# Changing a nanobody against CutA1, side chain by side chain

The target is the bacterial divalent ion tolerance protein CutA1: MSMAFVYITTRDREEAARIARVLLQERLVACVNVLGEVDSYFSWQGQVQNEGEVVCFAKTRETLVPEVTETVQNIHSYSCPCVVALPIAGGNPEFLAWIEDSTRNPGPSQEPKEYL

The starting nanobody, numbered sequentially rather than by an antibody scheme: EVQLVESGGGVVQPGGSLRLSCAASGFTFSDNAMYWYRQAAGIERELIASIASSGSTYYVKSVKGRFTISRDNSENTMYLQMNSLRAEDTGLYYCAKDKVDYSDSTTFTGNFFDYWGQGTLVTVSS

Predicted starting complex, target first:
């Protein structure tokens, strides 16, 4: 059983909530923690920039990370959003099983929602 | 108190159009993302479209290109223009917003933290 945290930053809490709802409805993640606001510092065009962002973690199967990444890219306000995965090395087996039960199996990504 | 009132549902034939409205009160409408959900018989409510406070929109694949979400912040109203309706679009349509008191840390699971309207029924049948 291979599970992952997916670290995502968003412009604000509204965007974090919108992304979380999509990911949960698609059963691409088991949960999303919206941790709060951070100050982000980064270099762009030779200058240090500072912007506020919101940090969140999603918990899912490692095999779903490509689909999570693509889904976040399609709805995120940034052109190059931070969506990166960290493997879960272990933990509470009941919680890890819950991640598996709460997410879809990897494979053909299209479930015809309009027919369910 | 937060109130969301949907209207505009009805019976239409396949290929037809409807425009749904959601009148909102009890919160600062312009500061909130707004959502349309639908519920077909025997199925859990599903998100179909959202519109950010900025006006940015999201659609699920089954409605993208056919439905258009919009908002009028001066009238505290969200709309859903539904075109090219299909039988599978039949269901109860709800508008929703996030809970007013999002904290510094929020966990999202399969239970969404929304305020809901009463719903408006859309029936697509020949």
């Amino acid at each position: 059983m291979s599970m992952a945290f997916v670290y995502i930053t968003t412009r604000d809490r509204e965007e974090a909530a919108r992304i979380a709802r999509v990911l949960l409805q698609e059963r691409l993640v088991a949960c999303v923690n919206v941790l709060g606001e951070v100050d982000s510092y980064f270099s762009w065009q030779g200058q240090v920039q500072n912007e506020g962002e919101v940090v969140c973690f999603a918990k899912t199967r490692e095999t779903l990370v490509p689909e999570v990444t693509e889904t976040v890219q399609n709805i995120h306000s940034y052109s190059c959003p931070c969506v990166v995965a960290l493997p879960i090395a272990g933990g509470n087996p009941e919680f890890l099983a819950w991640i598996e039960d709460s997410t879809r199996n990897p494979g053909p990504s299209q479930e015809p929602k309009e027919y369910l | 108190e937060v109130q969301l009132v949907e209207s505009g549902g009805g019976v239409v034939q396949p290929g037809g159009s409807l425009r749904l409205s959601c009148a909102a009160s009890g919160f600062t409408f312009s500061d909130n993302a707004m959502y349309w959900y639908r519920q077909a018989a025997g199925i859990e409510r599903e998100l179909i479209a959202s519109i950010a406070s900025s006006g940015s929109t999201y659609y699920v694949k089954s409605v993208k290109g056919r439905f258009t979400i919009s908002r009028d912040n001066s009238e505290n109203t969200m709309y859903l223009q539904m075109n090219s309706l299909r039988a599978e679009d039949t269901g109860l349509y709800y508008c929703a917003k996030d809970k007013v008191d999002y904290s510094d840390s929020t966990t999202f699971t399969g239970n969404f933290f929304d305020y809901w309207g009463q719903g408006t029924l859309v029936t697509v049948s020949s």

All structures here are modeled, so read every effect on binding as a prediction rather than a measurement.

## Mutant 1

Q: What does F108Y do in the binder's CDR3 loop?

A: Predicted binding is stronger, and the change is kept. Like phenylalanine, tyrosine rests against target A17, A20 and V34 while its backbone hydrogen-bonds to that of target V32. These unchanged contacts do not explain the gain.

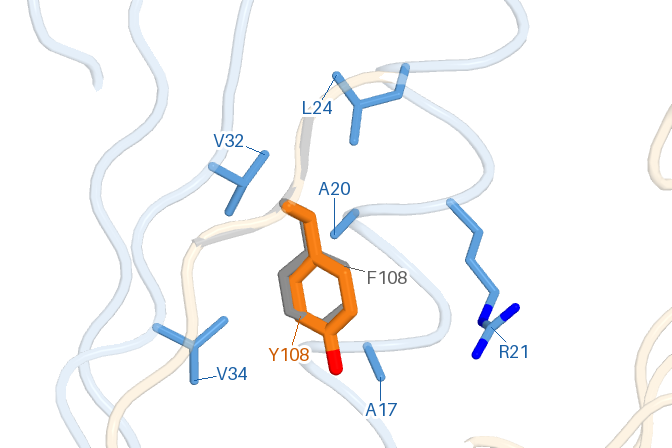
F108Y near target A17, A20, V32 and V34, with the old side chain gray, the new one orange and target residues blue. Throughout, dashed lines are the polar contacts of just the one model drawn; the text follows the consensus of the predictions, so the two can differ.

## Mutant 2

Q: How does the binder fare with A33K in CDR1 and D114E in CDR3?

A: The pair is predicted to be highly deleterious, and no reliable bound structure emerges. Binder A33 sat against target E14 and R18, while D114 formed a salt bridge with target R21. Lysine may crowd and repel R18, or the longer glutamate may misplace its charge.

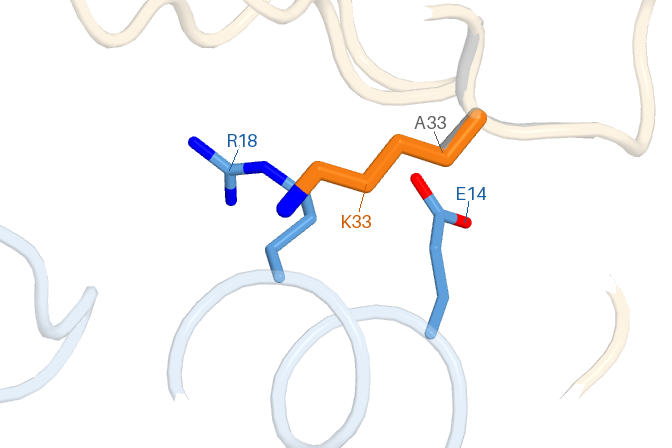
A33K laid onto the earlier design's pose, beside target E14 and R18.

## Mutant 3

Q: What about Y35D in CDR1 with T106Q in CDR3?

A: Predicted binding is much weaker, leaving the binder's placement uncertain. Binder Y35 lay against target R18 and R21 and hydrogen-bonded to the latter, whereas T106 held target V34 through backbone atoms. Losing the aromatic ring seems the likelier cause, though neither change is tested alone.

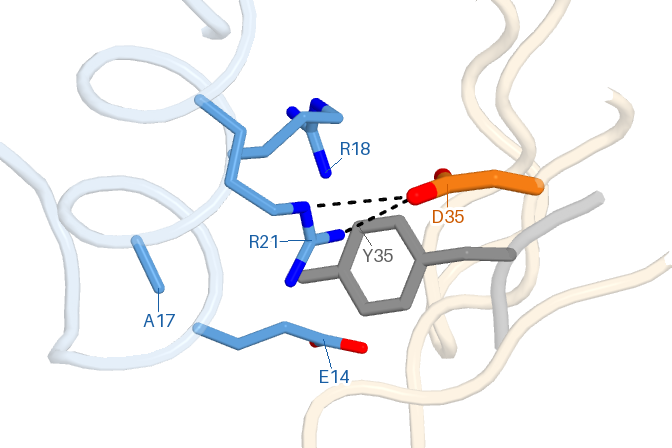
Y35D with target E14, A17, R18 and R21.

## Mutant 4

Q: What follows from the neighboring CDR3 changes N111Y and F112Q?

A: Together they are predicted to be neutral and are not kept. Binder Q112 gives up phenylalanine's packing against target R21 and L24, while Y111 grazes target Q25 where asparagine had no steady partner. Elsewhere, binder T109 settles against target C31 and W98, and contacts around target R18 reshuffle, so gains may offset losses.

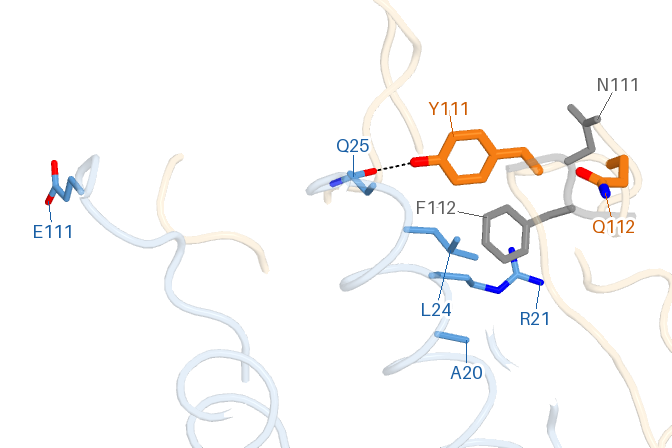
N111Y and F112Q near target R21, L24 and Q25.

## Mutant 5

Q: How do D101E and D114R in CDR3 compare with the best design so far?

A: The combination is computed to be strongly unfavorable, with no dependable binding geometry. Binder D101 had no lasting target contact, but D114 paired with target R21. Replacing that attraction with two facing positive charges is the probable, though not isolated, cause.

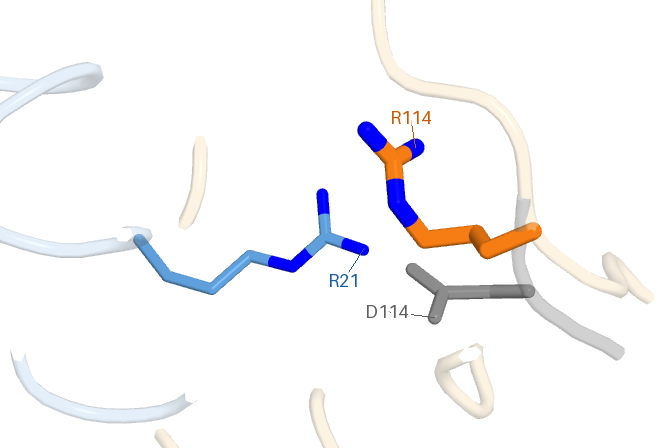
D114R and target R21.

## Mutant 6

Q: What happens with T57Y in CDR2?

A: Predicted binding is about the same, so threonine stays. It only brushes target R18, and tyrosine finds no steady contact, suggesting that this position contributes little.

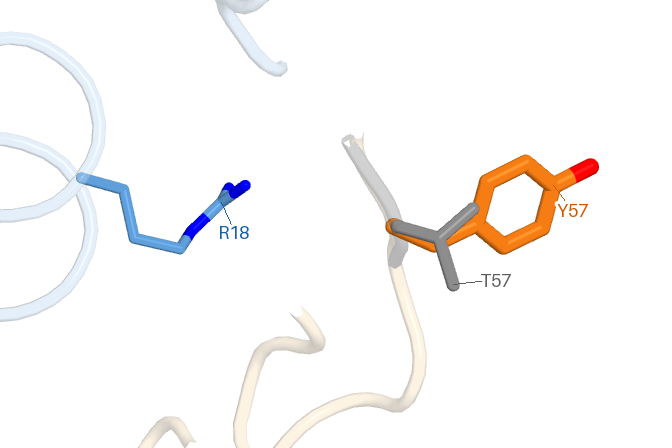
T57Y and target R18.

## Mutant 7

Q: What is the effect of T109L in CDR3?

A: The change is computed to be neutral and is set aside. Threonine skimmed target L24, A30, C31 and W98, and the more hydrophobic leucine sits more firmly against the last two. Meanwhile, binder Y35 loses its hydrogen bond to target R21, perhaps canceling any benefit.

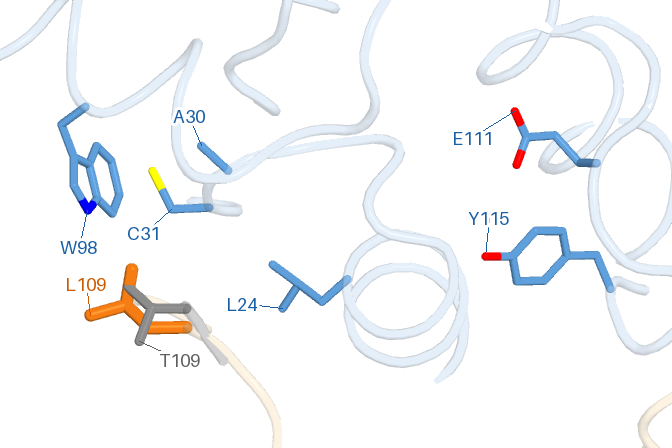
T109L among target L24, A30, C31 and W98.

## Mutant 8

Q: How does A52E play out in CDR2?

A: It is predicted to be beneficial and joins F108Y in the best design so far. Alanine simply touched target R18, whereas glutamate forms a salt bridge with it and also leans on target E14. Binder Y58 replaces Y35 in packing against R18. The new attraction apparently outweighs the nearby negative charges of target D12 and E14.

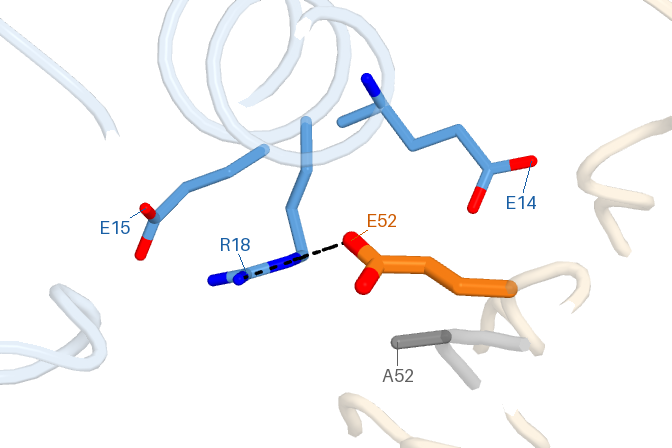
A52E with target E14, E15 and R18.

## Mutant 9

Q: What does S105F do in CDR3?

A: Predicted binding hardly moves, and serine is retained. The ring keeps serine's contact with target L35 and adds one with target N33. Covering more of this strand seems to offer little.

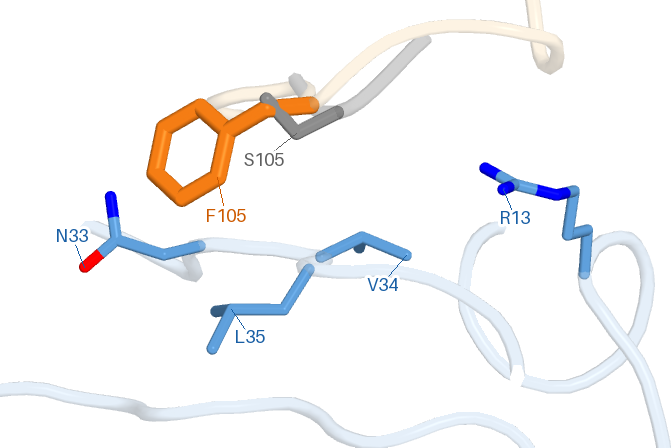
S105F beside target R13, N33, V34 and L35.

## Mutant 10

Q: What comes of combining S56Y in CDR2 with F112L in CDR3?

A: The pair is computed to be favorable, and both changes carry forward. Binder S56 had no steady partner, but Y56 lies against target R18 and hydrogen-bonds to the backbone of target I75. Binder E52 now packs against R18 too. Binder L112 keeps phenylalanine's contact with target R21 but loses target L24. Tyrosine's reach is a plausible source of the gain, although the two effects cannot be separated.

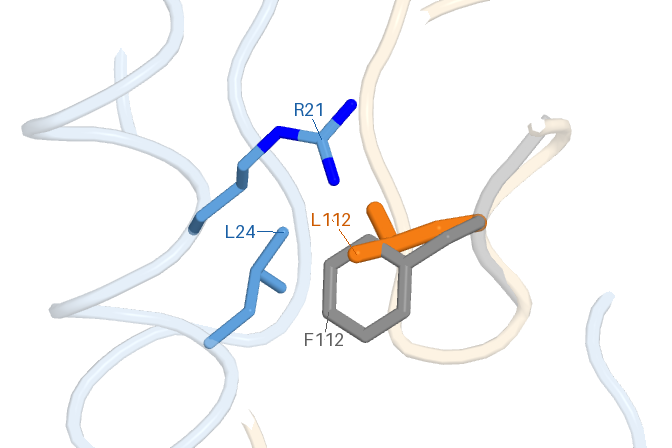
F112L with target R21 and L24.

## Mutant 11

Q: How does CDR3 respond to S105P?

A: Predicted binding is weaker. Serine's contact with target L35 disappears, along with backbone hydrogen bonds from binder Y102 and D104 to target R13, and from binder T106 to target V34. Proline restricts backbone angles, so it probably pulls this stretch out of alignment.

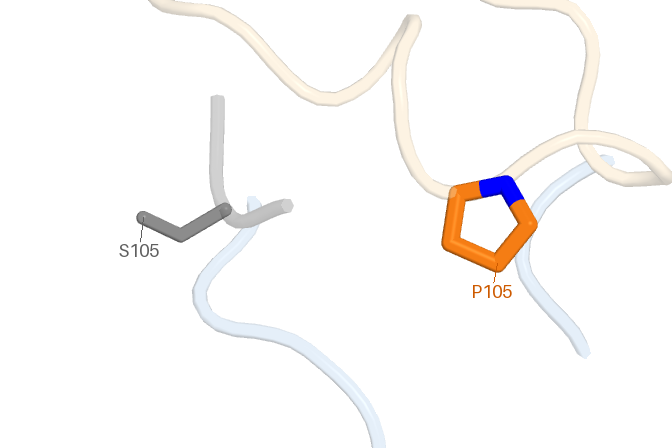
S105P, with the old binder laid onto the new pose and no target residue close enough to draw.

## Mutant 12

Q: And S105G together with T109S in the same loop?

A: This mutant is predicted to be deleterious. Binder G105 only grazes target V34 and L35, while S109 settles against target C31. Packing also disappears between binder Y102, T106 and L112 and target E14, V34 and R21, respectively. Glycine may loosen the loop, but T109S could share responsibility.

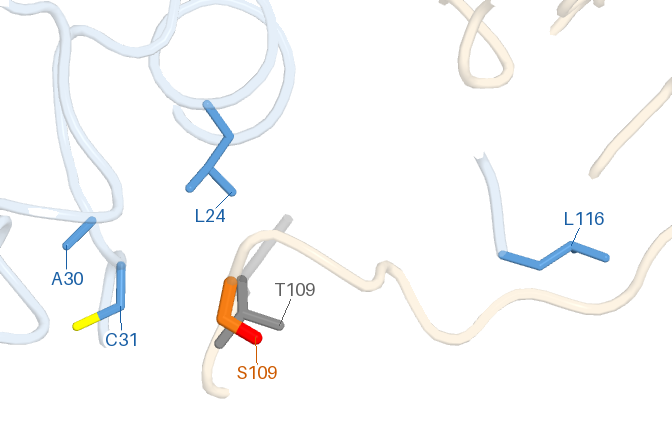
T109S near target L24, A30 and C31.

## Mutant 13

Q: Back in CDR2, what does E52V do?

A: The change is computed to be very unfavorable, and the complex cannot be modeled with confidence. Valine removes the salt bridge to target R18. Yet alanine also lacked that bridge and still gave a defined interface, so valine's branched shape may be an additional problem.

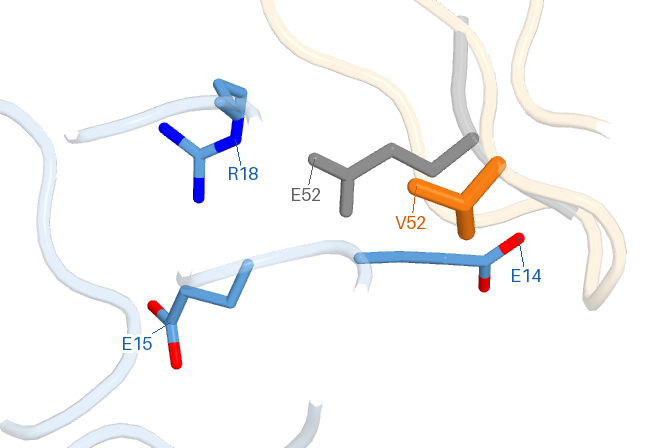
E52V with target E14, E15 and R18.

## Mutant 14

Q: What about E52K at the same binder position?

A: Predicted binding is far weaker, with no trustworthy bound arrangement, so glutamate stays. Lysine might seem suited to target D12 and E14, but it puts a positive charge where glutamate paired with target R18. The arginine appears to be the neighbor that matters more.

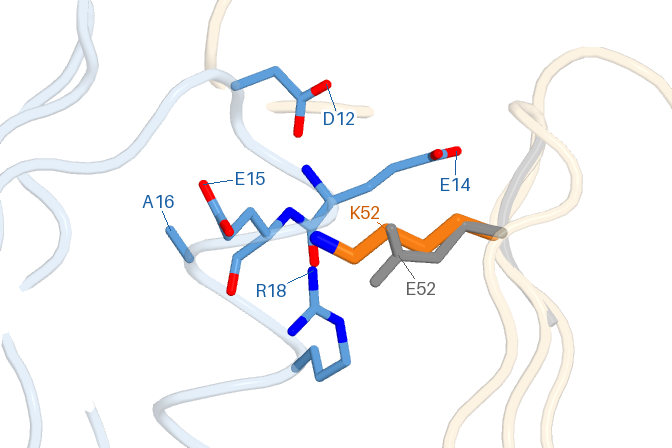
E52K laid onto the earlier design's pose, near target D12, E14, E15 and R18.

## Mutant 15

Q: How do D104E and T106F fare in CDR3?

A: They are predicted to be beneficial, and both are kept. Binder positions 104 and 106 retain their backbone hydrogen bonds to target R13 and V34, respectively. Threonine's packing against V34 is lost, and target R21 loses its hydrogen bond with binder Y35 and its contact with binder L112. The contacts do not account for the improvement.

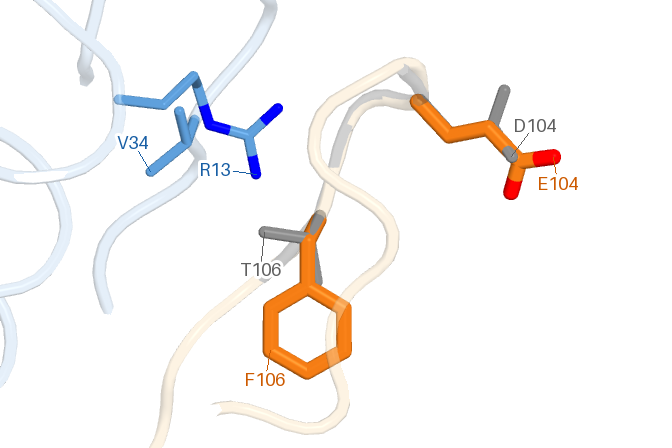
D104E and T106F with target R13 and V34.

## The resulting design

The best design overall carries A52E, S56Y, D104E, T106F, Y108 in place of F108, and F112L. Its predicted binding is much stronger than the starting nanobody's, and its interface is modeled with confidence.

Its sequence: EVQLVESGGGVVQPGGSLRLSCAASGFTFSDNAMYWYRQAAGIERELIASIESSGYTYYVKSVKGRFTISRDNSENTMYLQMNSLRAEDTGLYYCAKDKVDYSESFTYTGNLFDYWGQGTLVTVSS

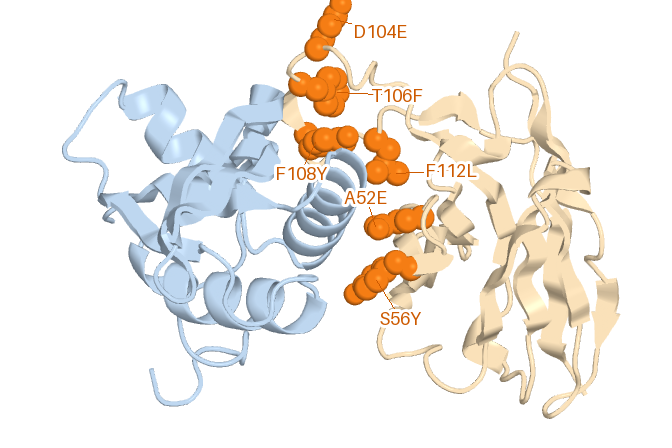
The final complex, with the target pale blue, the binder pale orange and side chains that differ from the start as orange spheres.

## What CutA1 wants from a binder

The predictions favor acidic and aromatic side chains around two helical arginines of the target. Target R18 takes a salt bridge from binder E52 and packing from Y56 and Y58, both of which also reach target I75. Target R21 pairs with binder D98 and D114, supported by Y35 and Y37. Nearby, the small binder residues A33 and S53 hydrogen-bond to target E14.

They also favor a CDR3 backbone aligned with the target's strand. Binder F106 and Y108 make backbone hydrogen bonds to target V34 and V32, and tyrosine is preferred over phenylalanine at 108. Binder position 105 accepts serine or phenylalanine, while extra bulk at 57 or 109 brings no predicted gain.

In the binder, the predictions argue against valine or lysine at 52 and proline at 105. Lysine at 33, aspartate at 35, glycine at 105 and arginine at 114 also look risky, although each appears only alongside a second change.